# A minibinder against nascent polypeptide-associated complex protein

The binder covers a methionine-rich surface of nascent polypeptide-associated complex protein, running from an N-terminal loop, along a short helix and across a β-sheet.

Target sequence: MLPNLNPKQLEKAMKKMGMSVDEIDAEEVLIKLRDGSQITISDPQVAKMNMQGQDSFQISGTVSEGQSEATESDIEMVVQQAGVSEDVAREALKSSGNDIAKAILSLQD

Starting binder, 68 residues: SMSIFEKYKEAIKELILIALEQHREQGGSEEAEEELQRLLKALEKAKNITELQPIMWNLMLVVREMSQ

Structure prediction before any mutation:
Amino acid sequence: MLPNLNPKQLEKAMKKMGMSVDEIDAEEVLIKLRDGSQITISDPQVAKMNMQGQDSFQISGTVSEGQSEATESDIEMVVQQAGVSEDVAREALKSSGNDIAKAILSLQD
Amino acid sequence: SMSIFEKYKEAIKELILIALEQHREQGGSEEAEEELQRLLKALEKAKNITELQPIMWNLMLVVREMSQ
């Protein structure tokens, strides 16, 4: 009969092999791309693993894409369409993931 | 002699086989059986230590589910 394998015994076997796992309790994961866009992973499961000194992350969750900053043309569009100040438009776009239509809708009564 | 990667691969294979045997003895779900078999296939294809890490993580997830 093989020994019973449970999560605690598997963790011990992993440590004997020189592996460690750190489960990170994260609200979200943000990946900022070089082109100014970003990937957001919501309600993520994040495990940081180390094996032989090599770190890696196992990440899953709800994936969405957007811009890390609003463009000036997007801001001007929200200002014109919603009739708001530039500061209000910037905040609405930030809250809406830089989606112009969503930002305008958020500003309507 | 075996490389460090091959030693890890052998050890992980043993763990997956232990989990699979335990699962079958407990009459566990088809989903867990399929996942454990997928992990064995992924292990055979693994080329480096980086590819072993997700296999170990997914094995932990399956073992946690089997323990519920």

Binder helix 1 stretches from target Gln52 and Met17 to Leu2 and Leu5. Binder helix 3 crosses the sheet at target Met49 and Met51, then meets the target helix at Pro7 and Leu10. All structures and outcomes here are computed predictions, and none has been tested experimentally.

## Helix 1 and the face of the sheet

Round 1 changes isoleucine 18 to lysine, and predicted affinity is similar to that of the running best, the starting design. Both side chains rest against target Leu2 and Leu5, so the hydrocarbon stem of lysine may stand in for isoleucine. The substitution is not kept.

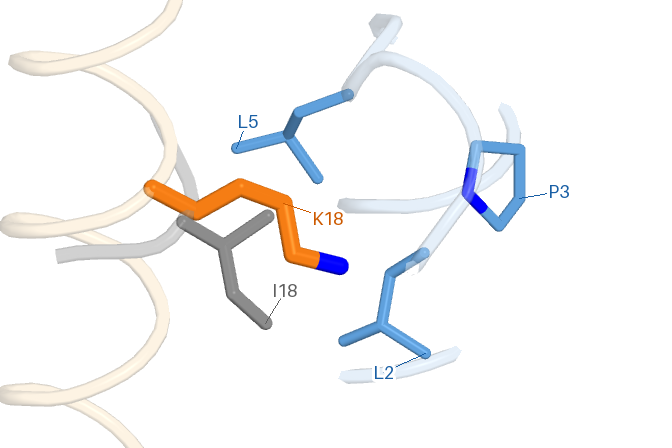
Isoleucine 18 to lysine, with the old side chain gray, the new one orange, and target Leu2, Pro3 and Leu5 blue. These views use one predicted model apiece and draw its polar contacts as dashes; only those that persist from model to model count as bonds in the text.

Round 2 assesses tyrosine 8 to phenylalanine, tryptophan 57 to histidine and arginine 64 to glutamate; the binder is predicted to fall far short of the running best. No reliable complex emerges. The substitutions remove a hydroxyl near target Met17, shrink the ring covering target Val21, Ala47 and Met49, and reverse a charge paired with target Glu23. Any of these could contribute.

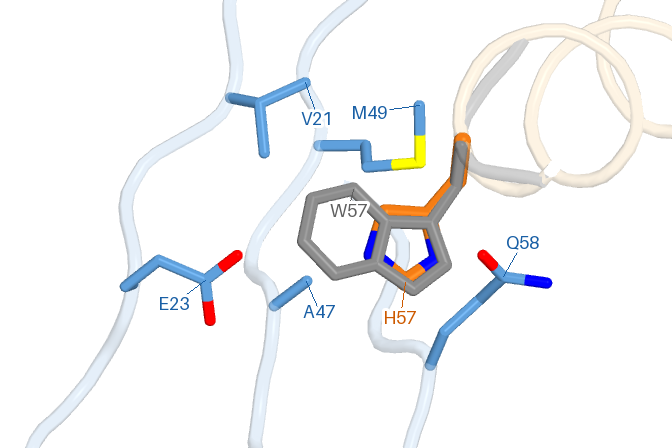
Tryptophan 57 to histidine, with target Val21, Glu23, Ala47, Met49 and Gln58.

In round 3, tyrosine 8 to histidine leaves the predicted strength of the interaction about the same. Histidine preserves the hydrogen bond to the target Met17 backbone and the packing against target Met51 and Gln52, suggesting that a smaller polar ring suffices. The starting design stays.

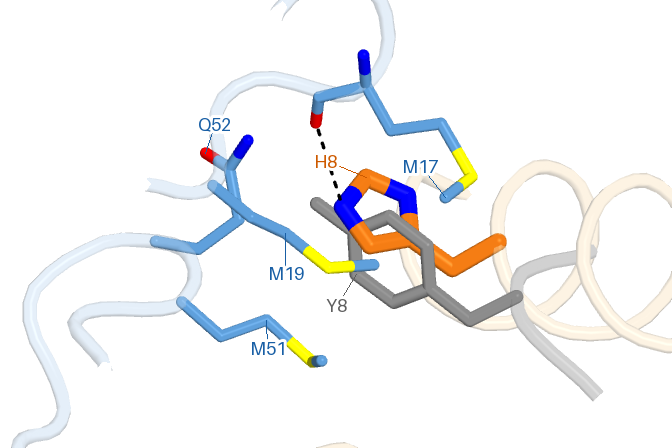
Tyrosine 8 to histidine, with target Met17, Met19, Met51 and Gln52.

Round 4 combines glutamine 22 to glutamate, tryptophan 57 to histidine and leucine 59 to valine, which are expected to make binding far worse. The variant cannot be placed with confidence. Glutamate lacks the amide with which binder Gln22 bonds to the target Leu5 backbone, while the smaller side chains may cover the sheet and target Leu10 poorly. Histidine 57 is again suspect, but is not tested alone.

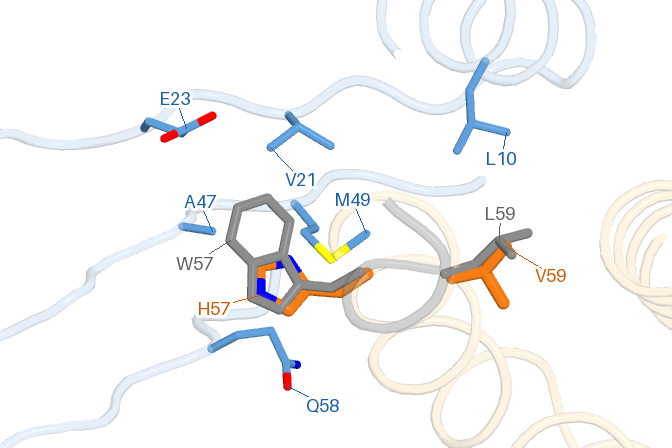
Tryptophan 57 to histidine and leucine 59 to valine, laid onto the earlier pose near target Leu10, Val21 and Met49.

Round 5 brings tyrosine 8 to histidine, isoleucine 49 to valine and proline 54 to histidine, and predicted recognition of the target improves. Binder Val49 adds target Gln54 to its neighbors, and binder Gln53 gains hydrogen bonds to target Gln54 and the Met49 backbone. Binder His54 makes no consistent contact, though removing a proline may steady helix 3. Since histidine 8 alone was neutral, the gain probably involves the other substitutions. All three enter the running best.

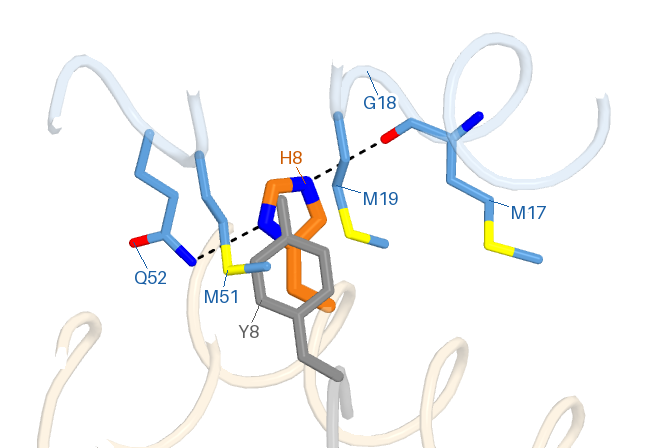
Tyrosine 8 to histidine, with target Met17, Gly18, Met19, Met51 and Gln52.

## The target helix and the ends of the interface

The round 6 variant, phenylalanine 5 to leucine, glutamine 22 to methionine and methionine 60 to phenylalanine, is modelled as strongly affinity-lowering. Binder position 5 still only grazes target Gln52. Binder Met22 gives up the hydrogen bond to the target Leu5 backbone, while binder Phe60 reaches further, to target Glu11 and Met49. The lost bond or a poorly fitting ring may outweigh the wider contact.

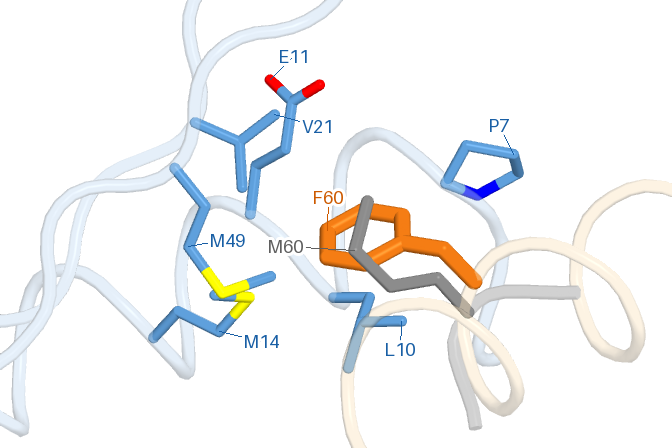
Methionine 60 to phenylalanine, with target Leu10, Glu11, Met14, Val21 and Met49.

Round 7 changes histidine 8 to tyrosine, tryptophan 57 to lysine and methionine 60 to leucine; predicted affinity is far lower than that of the running best. No dependable binding arrangement is found. Replacing a broad ring with a flexible, charged chain over target Ala47 and Met49 is a plausible cause, although the effects cannot be separated.

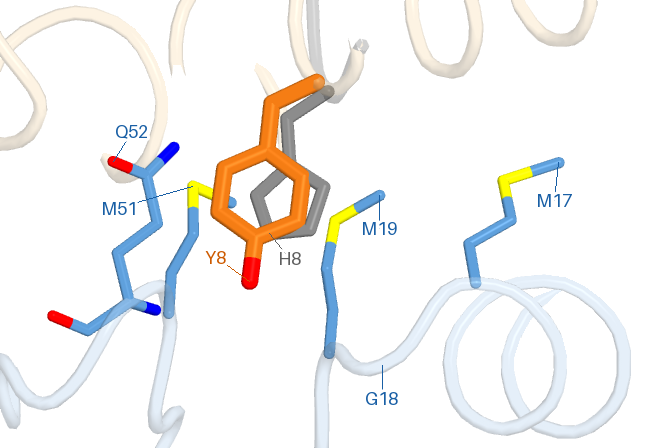
Histidine 8 to tyrosine, laid onto the earlier pose near target Met17, Met19, Met51 and Gln52.

Round 8 assesses valine 63 to tyrosine; the binder is predicted to underperform the running best by a wide margin. Valine nestles among target Leu5, Asn6, Pro7 and Leu10, whereas tyrosine touches only the leucines. A long ring tipped with a hydroxyl seems ill suited to this largely nonpolar niche.

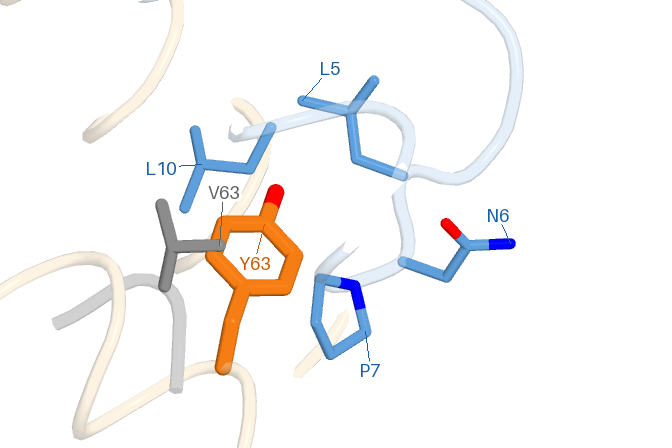
Valine 63 to tyrosine, with target Leu5, Asn6, Pro7 and Leu10.

In round 9, serine 67 to phenylalanine leaves computed binding essentially unchanged. Serine merely brushes target Leu5, Asn6 and Pro7, and phenylalanine lies firmly against them. Extra packing at the end of helix 3 apparently adds little, and serine stays.

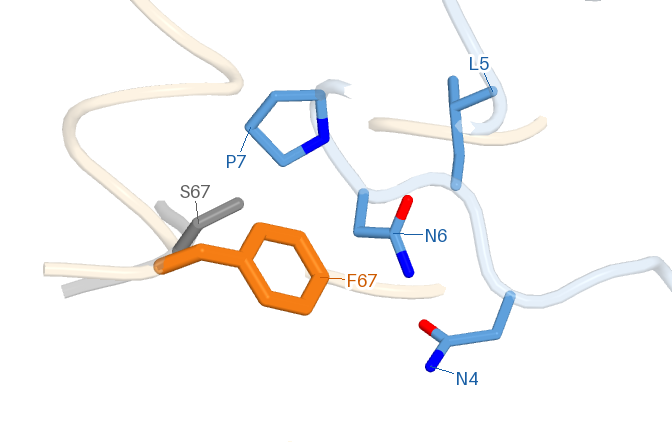
Serine 67 to phenylalanine, with target Asn4, Leu5, Asn6 and Pro7.

With histidine 8 to isoleucine, valine 63 to phenylalanine and serine 67 to leucine, the round 10 binder is expected to bind much like the running best, and is not kept. Binder Ile8 loses the hydrogen bonds to target Met17 and Gln52, and binder Leu67 scarcely reaches target Leu5. Binder Phe63 loses target Asn6 and Pro7 just as tyrosine did, so those losses alone do not explain round 8. The hydroxyl may be the difference, or the accompanying substitutions may compensate.

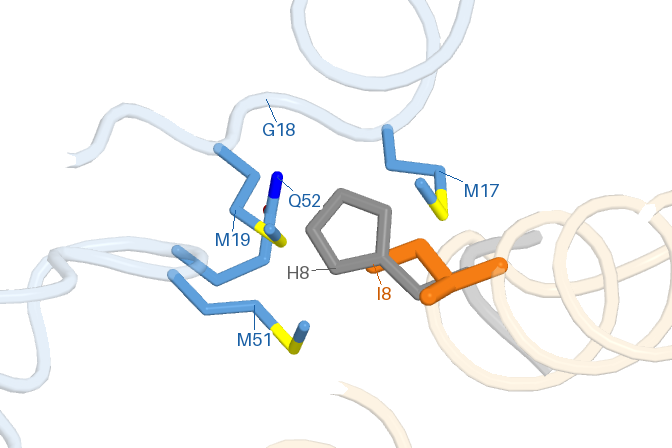
Histidine 8 to isoleucine, with target Met17, Met19, Met51 and Gln52.

In the isoleucine 4 to glutamine variant of round 11, predicted recognition roughly equals that of the running best. Glutamine still lies against target Gln52 and adds a hydrogen bond through its own backbone. At this edge, competition from water may make such a bond worth little. Isoleucine stays.

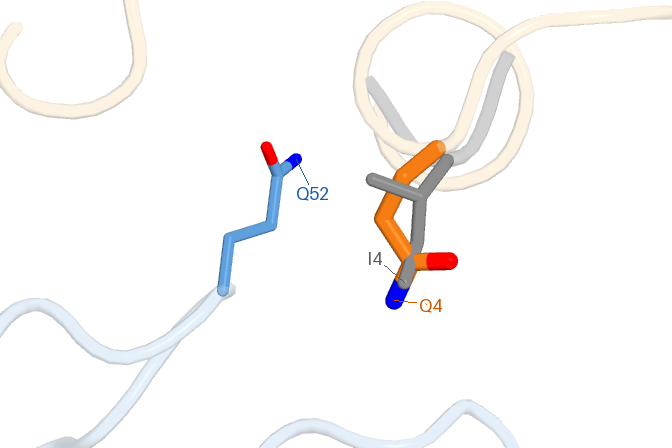
Isoleucine 4 to glutamine, beside target Gln52.

## Helix 3 across the sheet and its borders

The round 12 variant, tryptophan 57 to tyrosine, is modelled as affinity-enhancing and becomes the running best. Tryptophan lay over target Ala47, Lys48, Met49, Phe57 and Gln58, with a hydrogen bond to Ser56. Tyrosine retains target Ala47, Met49 and Gln58, reaches Val21 and hydrogen-bonds to Glu23. The likely advantage is a ring that covers nonpolar surface while offering a hydroxyl to the neighboring carboxylate.

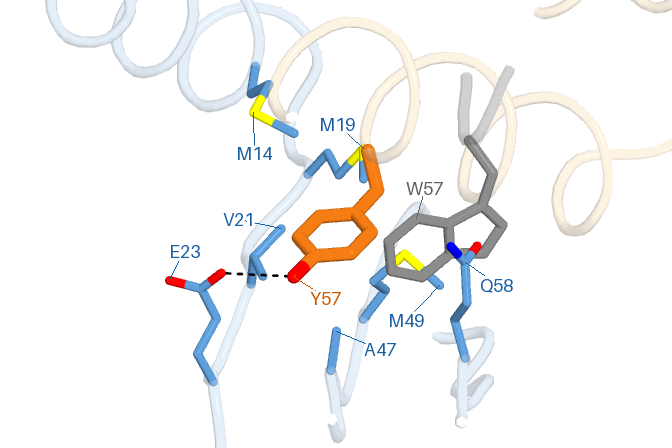
Tryptophan 57 to tyrosine, with target Val21, Glu23, Ala47, Met49 and Gln58.

Round 13 changes valine 49 to methionine, and predicted affinity is lower. Either side chain touches target Met51, but binder His8 and Gln53 now lose their contact with that residue. The longer chain may disturb its neighbors, a cost that new polar contacts elsewhere apparently fail to repay.

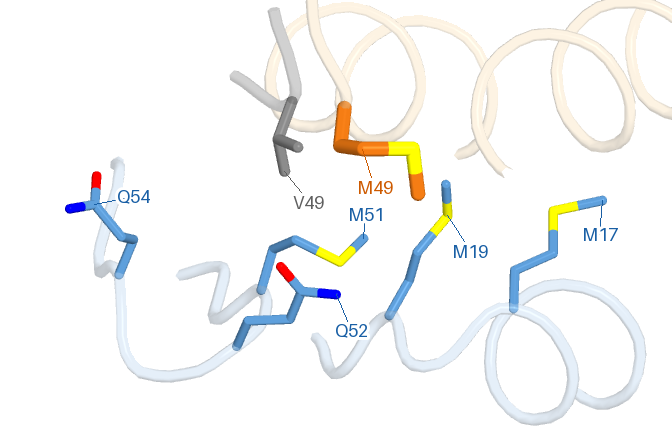
Binder valine 49 to methionine, with target Met17, Met19, Met51, Gln52 and Gln54.

Round 14 assesses glutamine 22 to methionine, glutamine 53 to isoleucine and asparagine 58 to histidine; the binder is predicted to trail the running best badly. Binder Met22 again lacks the bond to the target Leu5 backbone. Binder Ile53 gains target Met19 and Asn50 but loses Met51 and the hydrogen bonds to Gln54 and Ser56. Binder His58 preserves a bond to target Gln58, so the other two substitutions are the likelier causes.

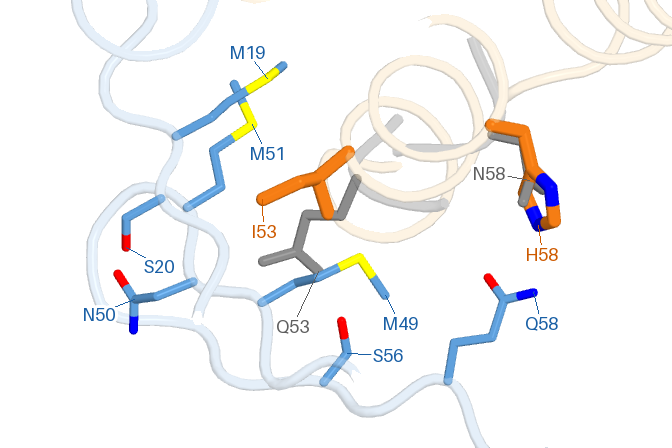
Glutamine 53 to isoleucine and asparagine 58 to histidine, with target Met19, Met49, Met51, Ser56 and Gln58.

In round 15, histidine 8 to glutamine, leucine 59 to arginine and valine 63 to lysine greatly weaken the predicted interaction. Binder Arg59 leaves target Leu10, binder Lys63 finds no steady partner, and the binder shifts, with its Gln8 bonding to target Gln54 and the Met51 backbone. Charges probably suit the nonpolar patch around target Leu10 poorly, since burying them strips away water.

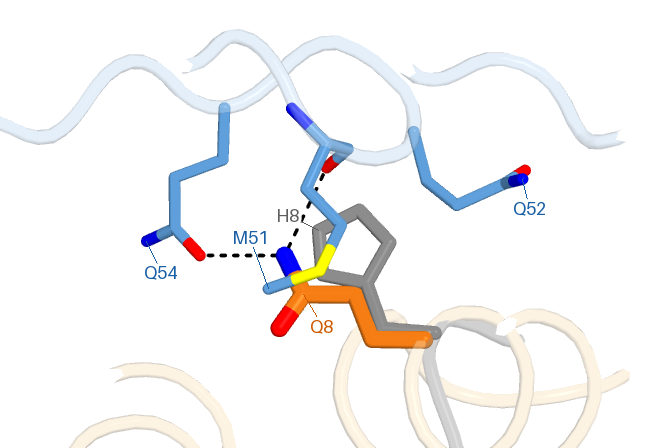
Histidine 8 to glutamine, with the old binder laid onto the new pose near target Met51, Gln52 and Gln54.

In round 16, glutamine 53 to methionine is expected to make the design bind better, and it joins the running best. Glutamine hydrogen-bonded to target Ser56 and the Gln54 backbone. Methionine instead settles among target Met19, Met49, Asn50, Met51 and Gln54, while binder His54 takes over the bond to target Ser56. A flexible nonpolar chain appears to suit this methionine cluster, and unlike isoleucine it keeps hold of target Met51.

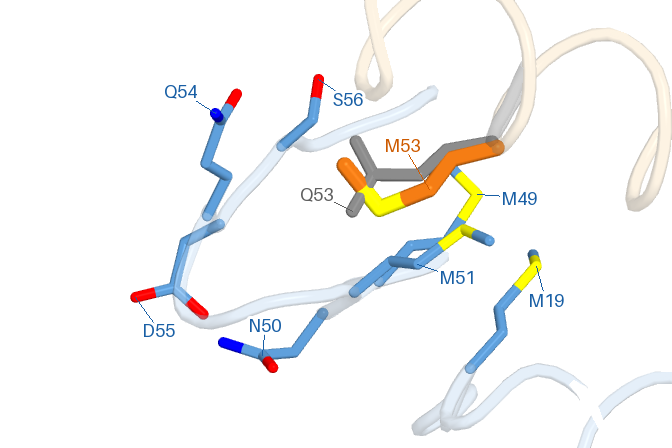
Glutamine 53 to methionine, with target Met19, Met49, Asn50, Met51 and Gln54.

## The rim and the methionine-rich center

In the isoleucine 18 to glutamine variant of round 17, predicted recognition is level with that of the running best. Glutamine stays against target Leu5 and trades packing on target Pro3 for a hydrogen bond to its backbone. As with lysine, this position seems to tolerate a polar tip. Isoleucine stays.

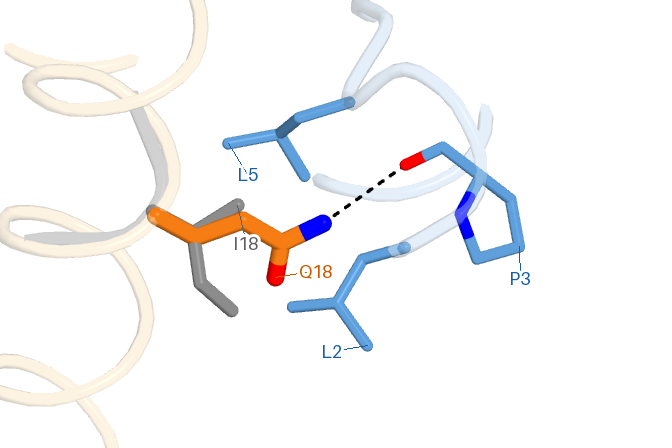
Isoleucine 18 to glutamine, with target Leu2, Pro3 and Leu5.

The round 18 variant, isoleucine 4 to histidine, valine 49 to glutamine and histidine 54 to leucine, is modelled as strongly affinity-lowering. Binder position 4 had little contact to lose. Binder Leu54 still touches target Met49 but cannot make histidine's hydrogen bonds to target Ser56 and Gln58. With a longer residue at binder position 49, binder His8 again loses target Met51. Both losses may contribute.

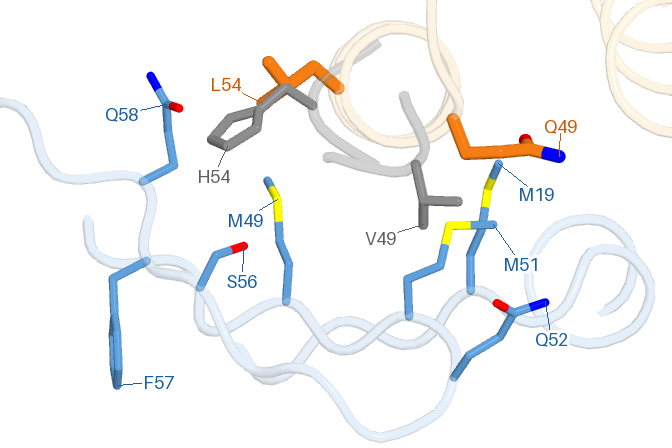
Histidine 54 to leucine and valine 49 to glutamine, with target Met49, Met51, Ser56 and Gln58.

Round 19 changes glutamate 25 to alanine, methionine 56 to phenylalanine and methionine 60 to tyrosine; predicted affinity is similar to that of the running best. Binder position 25 loses only a glancing contact with target Leu2. Binder Phe56 adds target Ala13 and Met17, and binder Tyr60 adds target Pro7 and a hydrogen bond to Glu11. The contacts do not explain why no gain follows, and the substitutions are not kept.

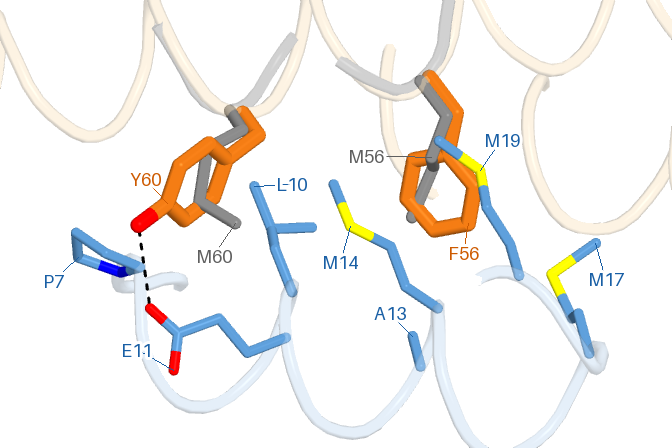
Methionine 60 to tyrosine and methionine 56 to phenylalanine, with target Leu10, Glu11, Ala13, Met14 and Met17.

## The whole interface

The best design overall comes from round 16. It carries tyrosine 8 to histidine, isoleucine 49 to valine, glutamine 53 to methionine, proline 54 to histidine and tryptophan 57 to tyrosine. Its interface is modelled with confidence, and it is predicted to bind far better than the start.

Final binder: SMSIFEKHKEAIKELILIALEQHREQGGSEEAEEELQRLLKALEKAKNVTELMHIMYNLMLVVREMSQ

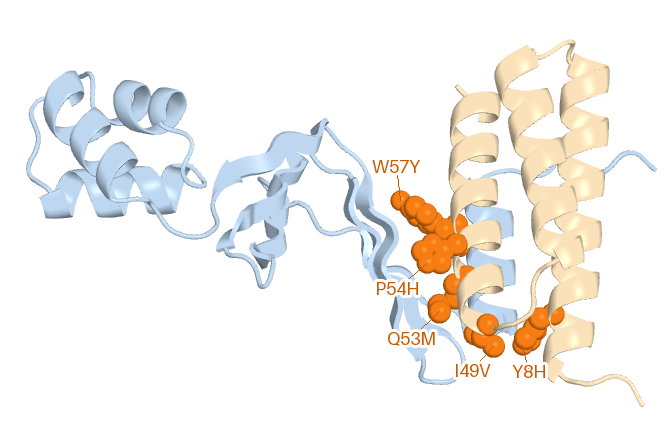
The final complex, with the target pale blue, the binder pale orange and side chains that differ from the start as orange spheres.

The predictions favor an interface carried mainly by binder helix 3. The clearest gains come from methionine at position 53, among target Met19, Met49 and Met51, and tyrosine at 57, covering the sheet and bonding to target Glu23. Position 49 prefers compact valine to longer methionine. Combined substitutions suggest, less firmly, keeping histidine at 54 for target Ser56 and Gln58, leucine at 59 for target Leu10, and glutamine at 22 for the target Leu5 backbone.

Binder positions 4, 8, 18 and 67 allow some variety, and 56 and 60 together accept phenylalanine and tyrosine without benefit. Position 63 is best left nonpolar, where valine suffices. The predictions argue against tyrosine at 63 and, though these appear only in combinations, against histidine or lysine at 57, methionine at 22, and positive charges at 59 and 63, facing target Leu10.